A phenylalanine on a helix of the FAD assembly factor SdhE, from Pseudomonadota, lies in the middle of the surface that this nanobody covers. Around it are a tyrosine and a histidine from another stretch of helix, two acidic residues and a loop near the C-terminus. Nothing here is measured in a lab: the structures are computed, and each effect is judged by how a prediction rates the interface.

Target sequence: MSQVEHVLWPRNVVRWRSRRGILELDLILMPFFDAYYHHLTPDQRHLHQWLLSQADADLQKWIFRKDRDPDLDPLHLSWIDFVSESVPSPII

Starting nanobody: QVQLVESGGGLVQVGGSLRLSCVVSGSVSRLRRMGWYRQAPGKRREMVADIASNGLPVYAGSVKGRFTISRDNAKKTSYLQMNNVKPEDTGVYYCRLVLNGDYWGQGTQVTVSS

Structure prediction before any mutation:
């Protein structure tokens, strides 16, 4: 496992980047930030920083349409799945 | 209907260990996020540990290194292993399941005595 080399964003920047202005993303990313962010390890915070750096179209594709690029880093894929479960889904 | 049944609570000495279990029953084909929360008298309910369906956990800072959350999807069960317990761990522990909303158990009392 590679050491994380990037400096973590200040908490207020993460909060700012969590609000995308798109209802379906805001209903996931804002509650996730409020409920989980302060509990994350530094490694998990870097994964979250990576996630928040992605384009809204990519986030929508990955989270809601489950359309994942086969070349996605397994750690990133796992993080997308972890974050996407913060919003309840219908009982199947 | 979906029901959550907690077990394993009780009295434990400081420094001791306790294991909580939460079994999900009812017509649920796929479990999502599960978690454990606790509430001490006069305080807000707070997250203790949380685990996504892919097995990744998150812990409150106050329990890291002492508590371990795990799940057995086949048994529809989550577990909270509490080690090296402290007086501040005293409270009612609630199981949480995330589906189309939040489902909560009735709570199980954990009391840490010296």

Residues are numbered sequentially along each chain, without an antibody numbering scheme. The central phenylalanine is the target's F82, which the nanobody meets through CDR1 and CDR2. Every replacement is made in the binder and compared with the working design, the best one so far.

## Step 1: A52Y and Y59H

Both replacements are in CDR2, where A52 rests against the target's F82 and Y59 only grazes the target's H39. In this variant, the binder's predicted hold on the target is far weaker, and the starting sequence remains the working design.

No reliable binding pose emerges, so there are no new contacts to read. A tyrosine may not fit where a methyl group meets F82, though the paired change prevents assigning blame.

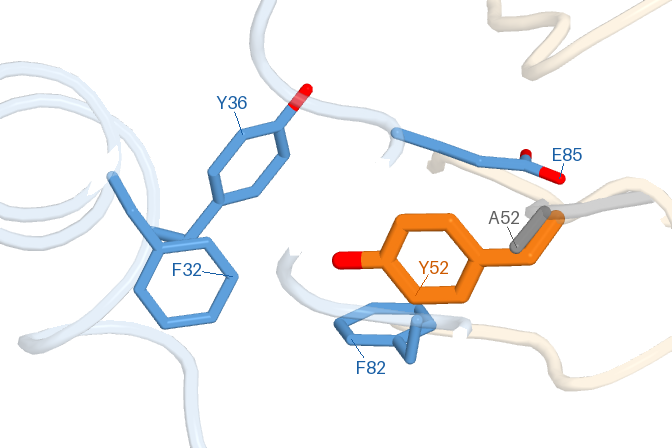
A52Y laid onto the earlier design's pose near target F32, Y36, F82 and E85, with the old side chain gray, the new one orange and target residues blue. Only one of the repeated predictions is pictured each time, with dashes for its possible hydrogen bonds; the discussion ignores those that don't recur across predictions.

## Step 2: R33K

R33, in CDR1, lies against the target's Y36, F82 and E85 and hydrogen bonds to the backbone of the last two. Lysine takes its place. The predicted outcome for binding is an improvement, and K33 enters the working design.

The lysine keeps the contacts with F82 and E85, gives up packing against Y36, and adds both packing and a hydrogen bond with the target's S86. Binder residues R32, D50 and N54 also gain packing. The charge is unchanged, so the likely benefit is a slimmer side chain that lets the surfaces settle together.

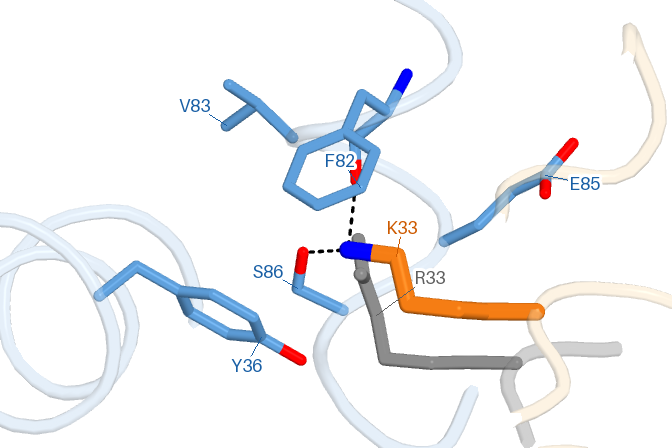
R33K with target Y36, F82, V83, E85 and S86.

## Step 3: A52Y and Y59E

A52 still sits on the target's F82, and Y59 still brushes the target's H39. Owing to this pair of replacements, the modelled complex weakens sharply, and neither is kept.

Again no dependable pose is found. Two different residues at 59 give the same result alongside Y52, which points to crowding at F82 as the shared cause, although A52Y is never tested alone.

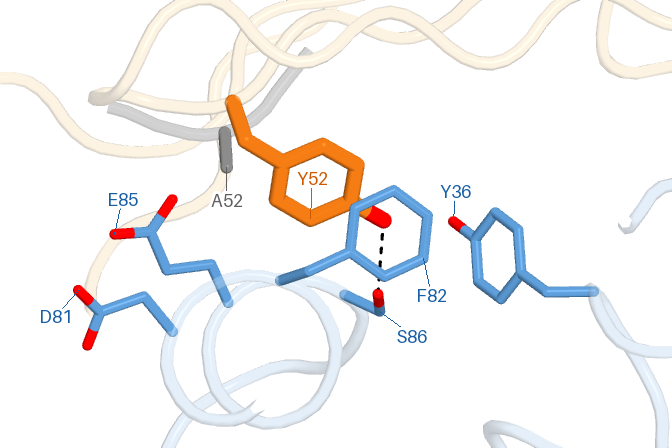
A52Y with target Y36, D81, F82, E85 and S86.

## Step 4: N54D

N54, in CDR2, packs against the target's S78 and hydrogen bonds to both its side chain and its backbone. As long as N54D is included, the binder is expected to underperform the working design, so asparagine stays.

Aspartate retains only the bond to the S78 side chain and brings a negative charge close to the target's D81. It also lacks the amide hydrogens that can donate to a backbone carbonyl. Repulsion and the missing donor probably both contribute.

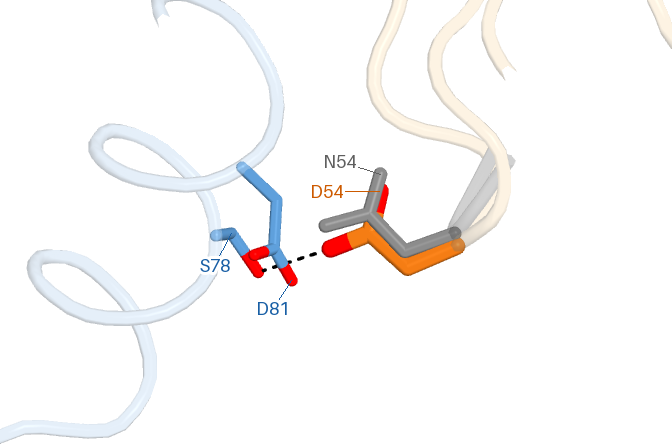
N54D with target S78 and D81.

## Step 5: N54F

The same asparagine, with its hydrogen bonds to the target's S78, now becomes phenylalanine. In the N54F variant, the computed hold on the target is much weaker, and the replacement is dropped.

The binder has no convincing pose. A large ring that cannot form those bonds seems ill suited to this polar patch of helix.

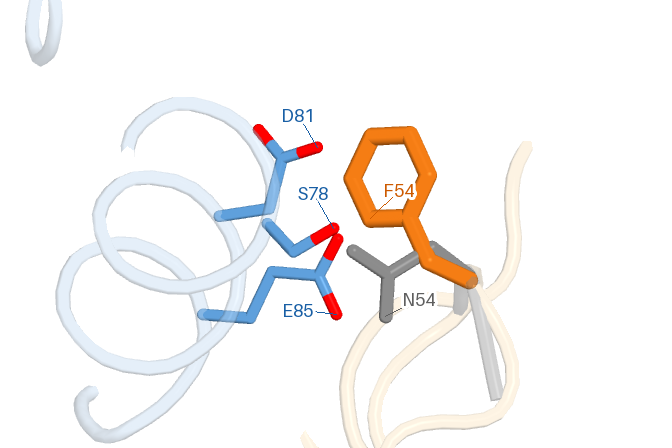
N54F laid onto the earlier design's pose near target S78, D81 and E85.

## Step 6: S53Q

S53, in CDR2, hydrogen bonds to the target's E85 through both its hydroxyl and its backbone. With glutamine there, the predicted outcome is essentially no change, and the working design keeps serine.

Q53 preserves only the backbone bond, and a few contacts disappear elsewhere, including those of CDR3 with the target's P88 and S89. The hydroxyl appears dispensable, perhaps because the backbone already secures E85.

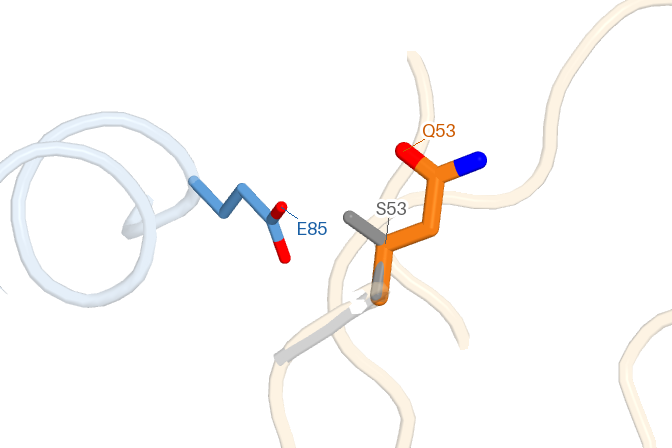
S53Q with target E85.

## Step 7: V58Y and V98S

V58, in CDR2, nestles against the target's L40 and F82, while V98, in CDR3, rests on the target's V87 and P88. Owing to the two replacements, the predicted complex weakens greatly, and both valines stay.

No trustworthy pose results. Tyrosine could overfill one hydrophobic contact and serine could leave the other bare, but their effects cannot be separated.

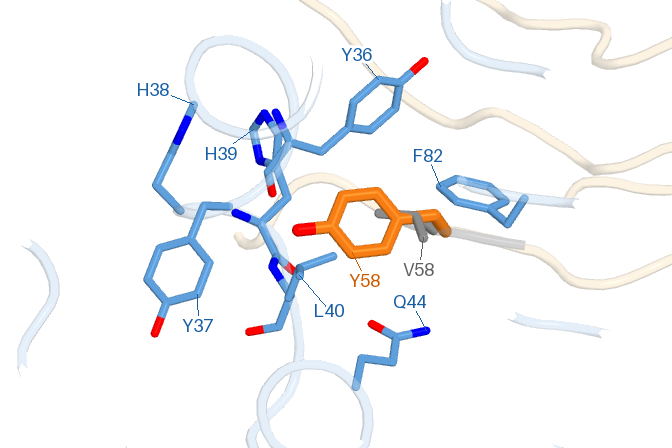
V58Y laid onto the earlier design's pose near target Y36, Y37, H38, H39, L40, Q44 and F82.

## Step 8: P57L

P57, in CDR2, contacts the target only through a backbone hydrogen bond to Q44. With P57L included, the binder is expected to fall far short of the working design, and leucine is not kept.

The Q44 bond survives. Binder D50 and N54 lose their packing against the target's F82 and S78, respectively, while binder V58 gains some against the target's Y36. These modest shifts do not explain so large a decline, though leucine may alter how the loop sits.

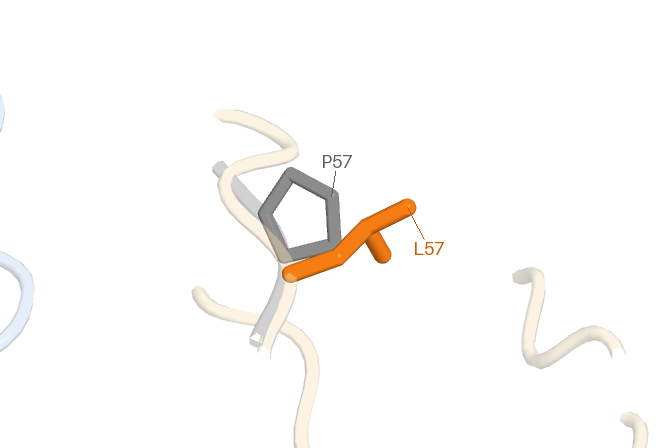
P57L, with no target residue close enough to be drawn.

## Step 9: R32N and P57A

R32, in CDR1, lies against the target's E85 and hydrogen bonds to the backbone of the target's S84. P57 makes its backbone bond to the target's Q44. In the double variant, the binder's predicted hold is stronger, and both replacements join the working design.

N32 keeps the E85 packing but loses the S84 bond, and A57 keeps the Q44 bond. The gains lie elsewhere in CDR2: N54 now hydrogen bonds to the target's D81, and V58 touches the target's H39. A small residue at 57 may let the loop seat better, but this step cannot credit either replacement alone.

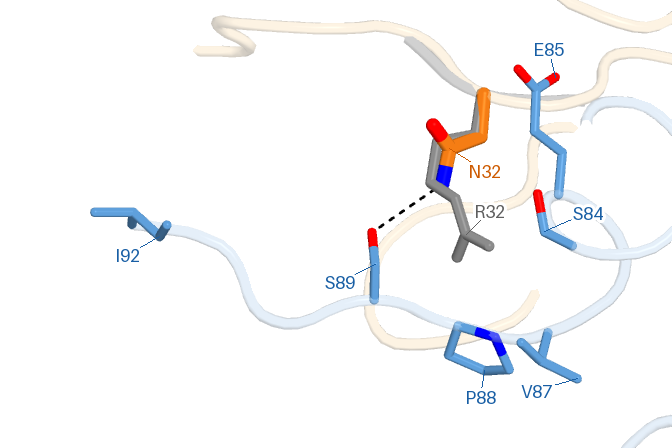
R32N with target S84, E85, V87, P88, S89 and I92.

## Step 10: K33L

In the working design, K33 packs against the target's F82, E85 and S86. Its side chain hydrogen bonds to the target's Y36, S86 and F82 backbone, and its own backbone bonds to E85. Leucine replaces it. The computed outcome is an improvement, and L33 is carried forward.

Leucine keeps the packing and the backbone bond while giving up all the side-chain hydrogen bonds. The position seems to value nonpolar contact with F82 most. Burying a charged group means stripping away its water, a cost the lysine's bonds may not have repaid.

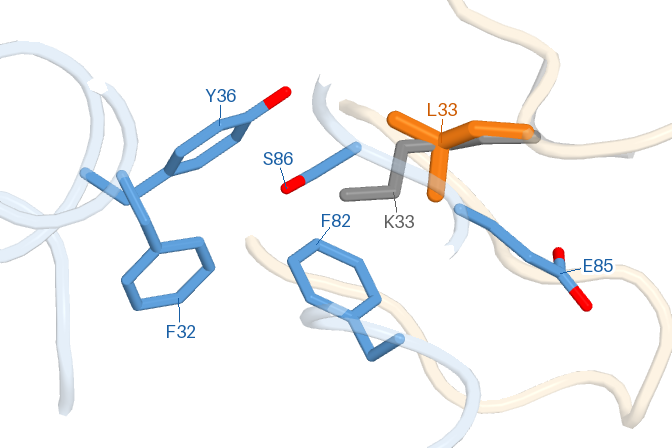
K33L with target F32, Y36, F82, E85 and S86.

## Step 11: N32R

N32 rests against the target's E85, and this replacement restores the original arginine. With N32R, the modelled complex holds together about as before, so N32 stays.

Arginine recovers the bond to the target's S84 backbone and also reaches the target's I92, with no evident benefit. This suggests that P57A supplied the gain in step 9, although position 33 has changed since then.

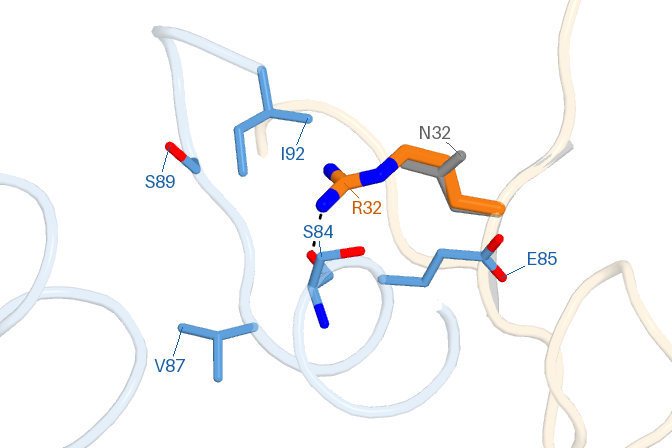
N32R with target S84, E85, V87, S89 and I92.

## Step 12: D50S and Y59F

In CDR2, D50 hydrogen bonds to the target's Y36 and packs against both Y36 and F82, while Y59 skims the target's H39. With both replacements included, the binder is expected to track the working design closely, and neither is adopted.

S50 touches only F82, and F59 is as peripheral as the tyrosine was. The target's Y36 also loses contact with the binder's framework residue M47 but gains it with binder L33. The D50 hydrogen bond appears expendable, at least in this pairing.

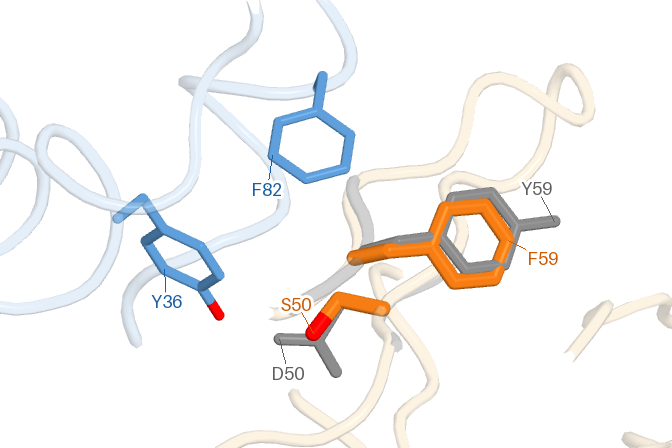
D50S and Y59F, with target Y36 and F82.

## Step 13: V98I

V98 lies on the target's V87 and P88, and isoleucine lengthens it by one carbon. In the V98I variant, the predicted hold on the target is practically unchanged, so valine remains.

I98 extends its packing to the target's S86, while binder R96 loses its bond to that residue's backbone. Small gains and losses may cancel, with either branched side chain covering this nonpolar loop adequately.

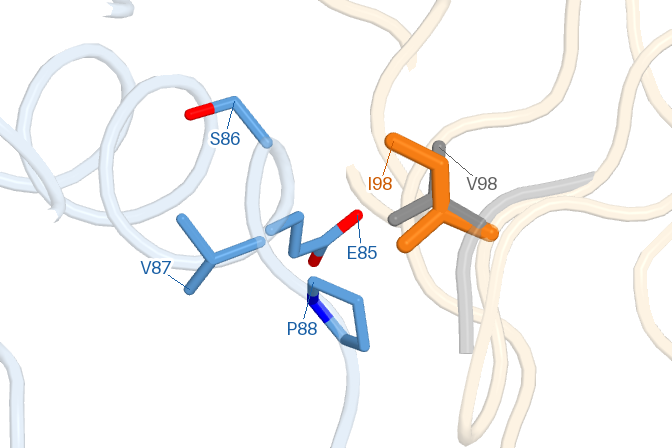
V98I with target E85, S86, V87 and P88.

## Step 14: L33S

L33 packs against the target's F82, E85 and S86 and bonds to E85 through its backbone. It is shortened to serine. The predicted outcome is a decline, and leucine is retained.

S33 still meets E85 and S86 but no longer reaches F82, and binder V58 and L99 lose contacts with the target's W79 and S89, respectively. Taken with arginine and lysine, this suggests that position 33 needs enough length to cover F82, preferably without a charge.

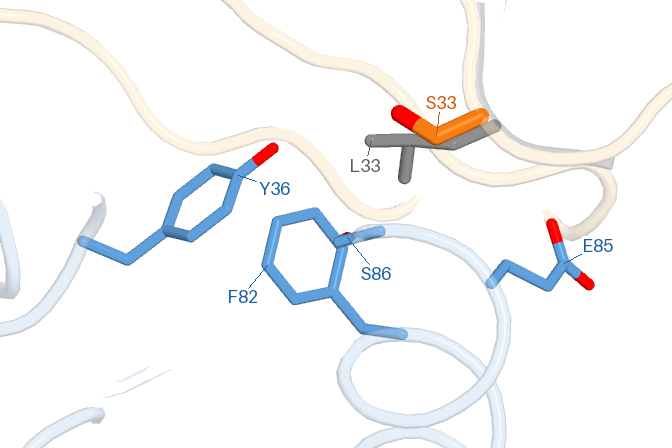
L33S with target Y36, F82, E85 and S86.

## Step 15: R96Y

R96, in CDR3, hydrogen bonds to the target's Y36 and to the backbone of the target's S86. Owing to R96Y, the computed complex weakens severely, and arginine stays.

No credible pose is obtained. Arginine's long, flexible side chain has several hydrogen bond donors and links two separate parts of the site, which a rigid tyrosine probably cannot do.

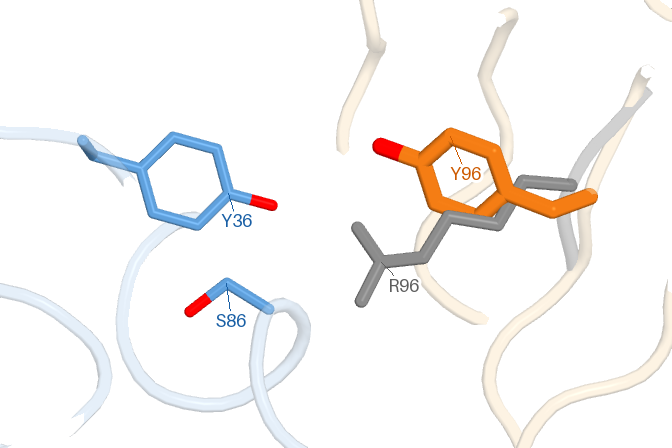
R96Y laid onto the earlier design's pose near target Y36 and S86.

## Step 16: S53L

S53 holds the target's E85 through its hydroxyl and its backbone. With S53L included, the binder is predicted to perform much like the working design, which keeps its serine.

Leucine, like glutamine, retains only the backbone bond. Since polar and nonpolar substitutes are both tolerated, the main chain appears to do the useful work here.

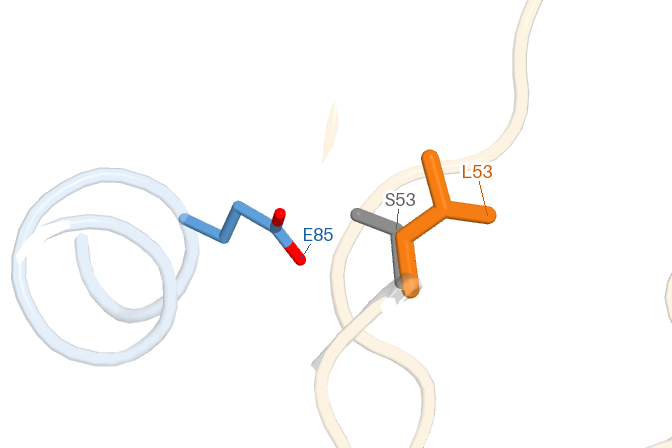
S53L with target E85.

## The resulting design

The best design overall comes from step 10 and differs from the start by R32N, R33L and P57A. Its predicted binding is far better than the starting nanobody's, and its interface is modelled with confidence.

Final sequence: QVQLVESGGGLVQVGGSLRLSCVVSGSVSRLNLMGWYRQAPGKRREMVADIASNGLAVYAGSVKGRFTISRDNAKKTSYLQMNNVKPEDTGVYYCRLVLNGDYWGQGTQVTVSS

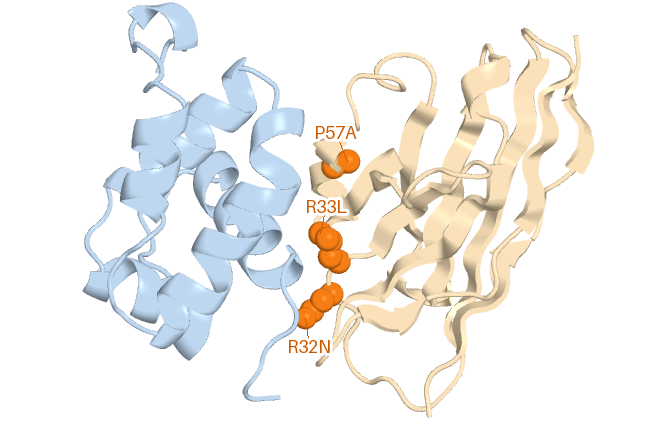
The whole final complex, with the target pale blue, the binder pale orange and the side chains that differ from the start shown as orange spheres.

## What this target asks of a binder

The predictions favor close, mostly nonpolar packing around the target's F82, supplied by binder L33, A52, L56 and V58. At 33, leucine does best, ahead of the long charged residues and the short serine. Small residues look safest at 52 and 58, and a branched hydrophobic one at 98 for the target's V87 and P88, although the unfavorable evidence at these three positions comes from paired replacements.

Around that core, the predictions favor arginine at 96 to bridge the target's Y36 and S86, and a neutral amide at 54 to meet the target's S78 and D81. Binder positions 33 and 53 engage the target's E85 through their backbones, and 57 does the same with the target's Q44, with alanine the apparent preference there. Positions 32 and 53 accept varied side chains, and 50 and 59 tolerate the mild changes tried together.

The changes to avoid, on these predictions, are a negative charge beside the target's D81, leucine at binder position 57, and aromatic rings at 54 or 96, and probably at 52 or 58. Additional hydrogen bonds alone do not bring better predicted binding at this site, where the fit around F82 appears to matter more.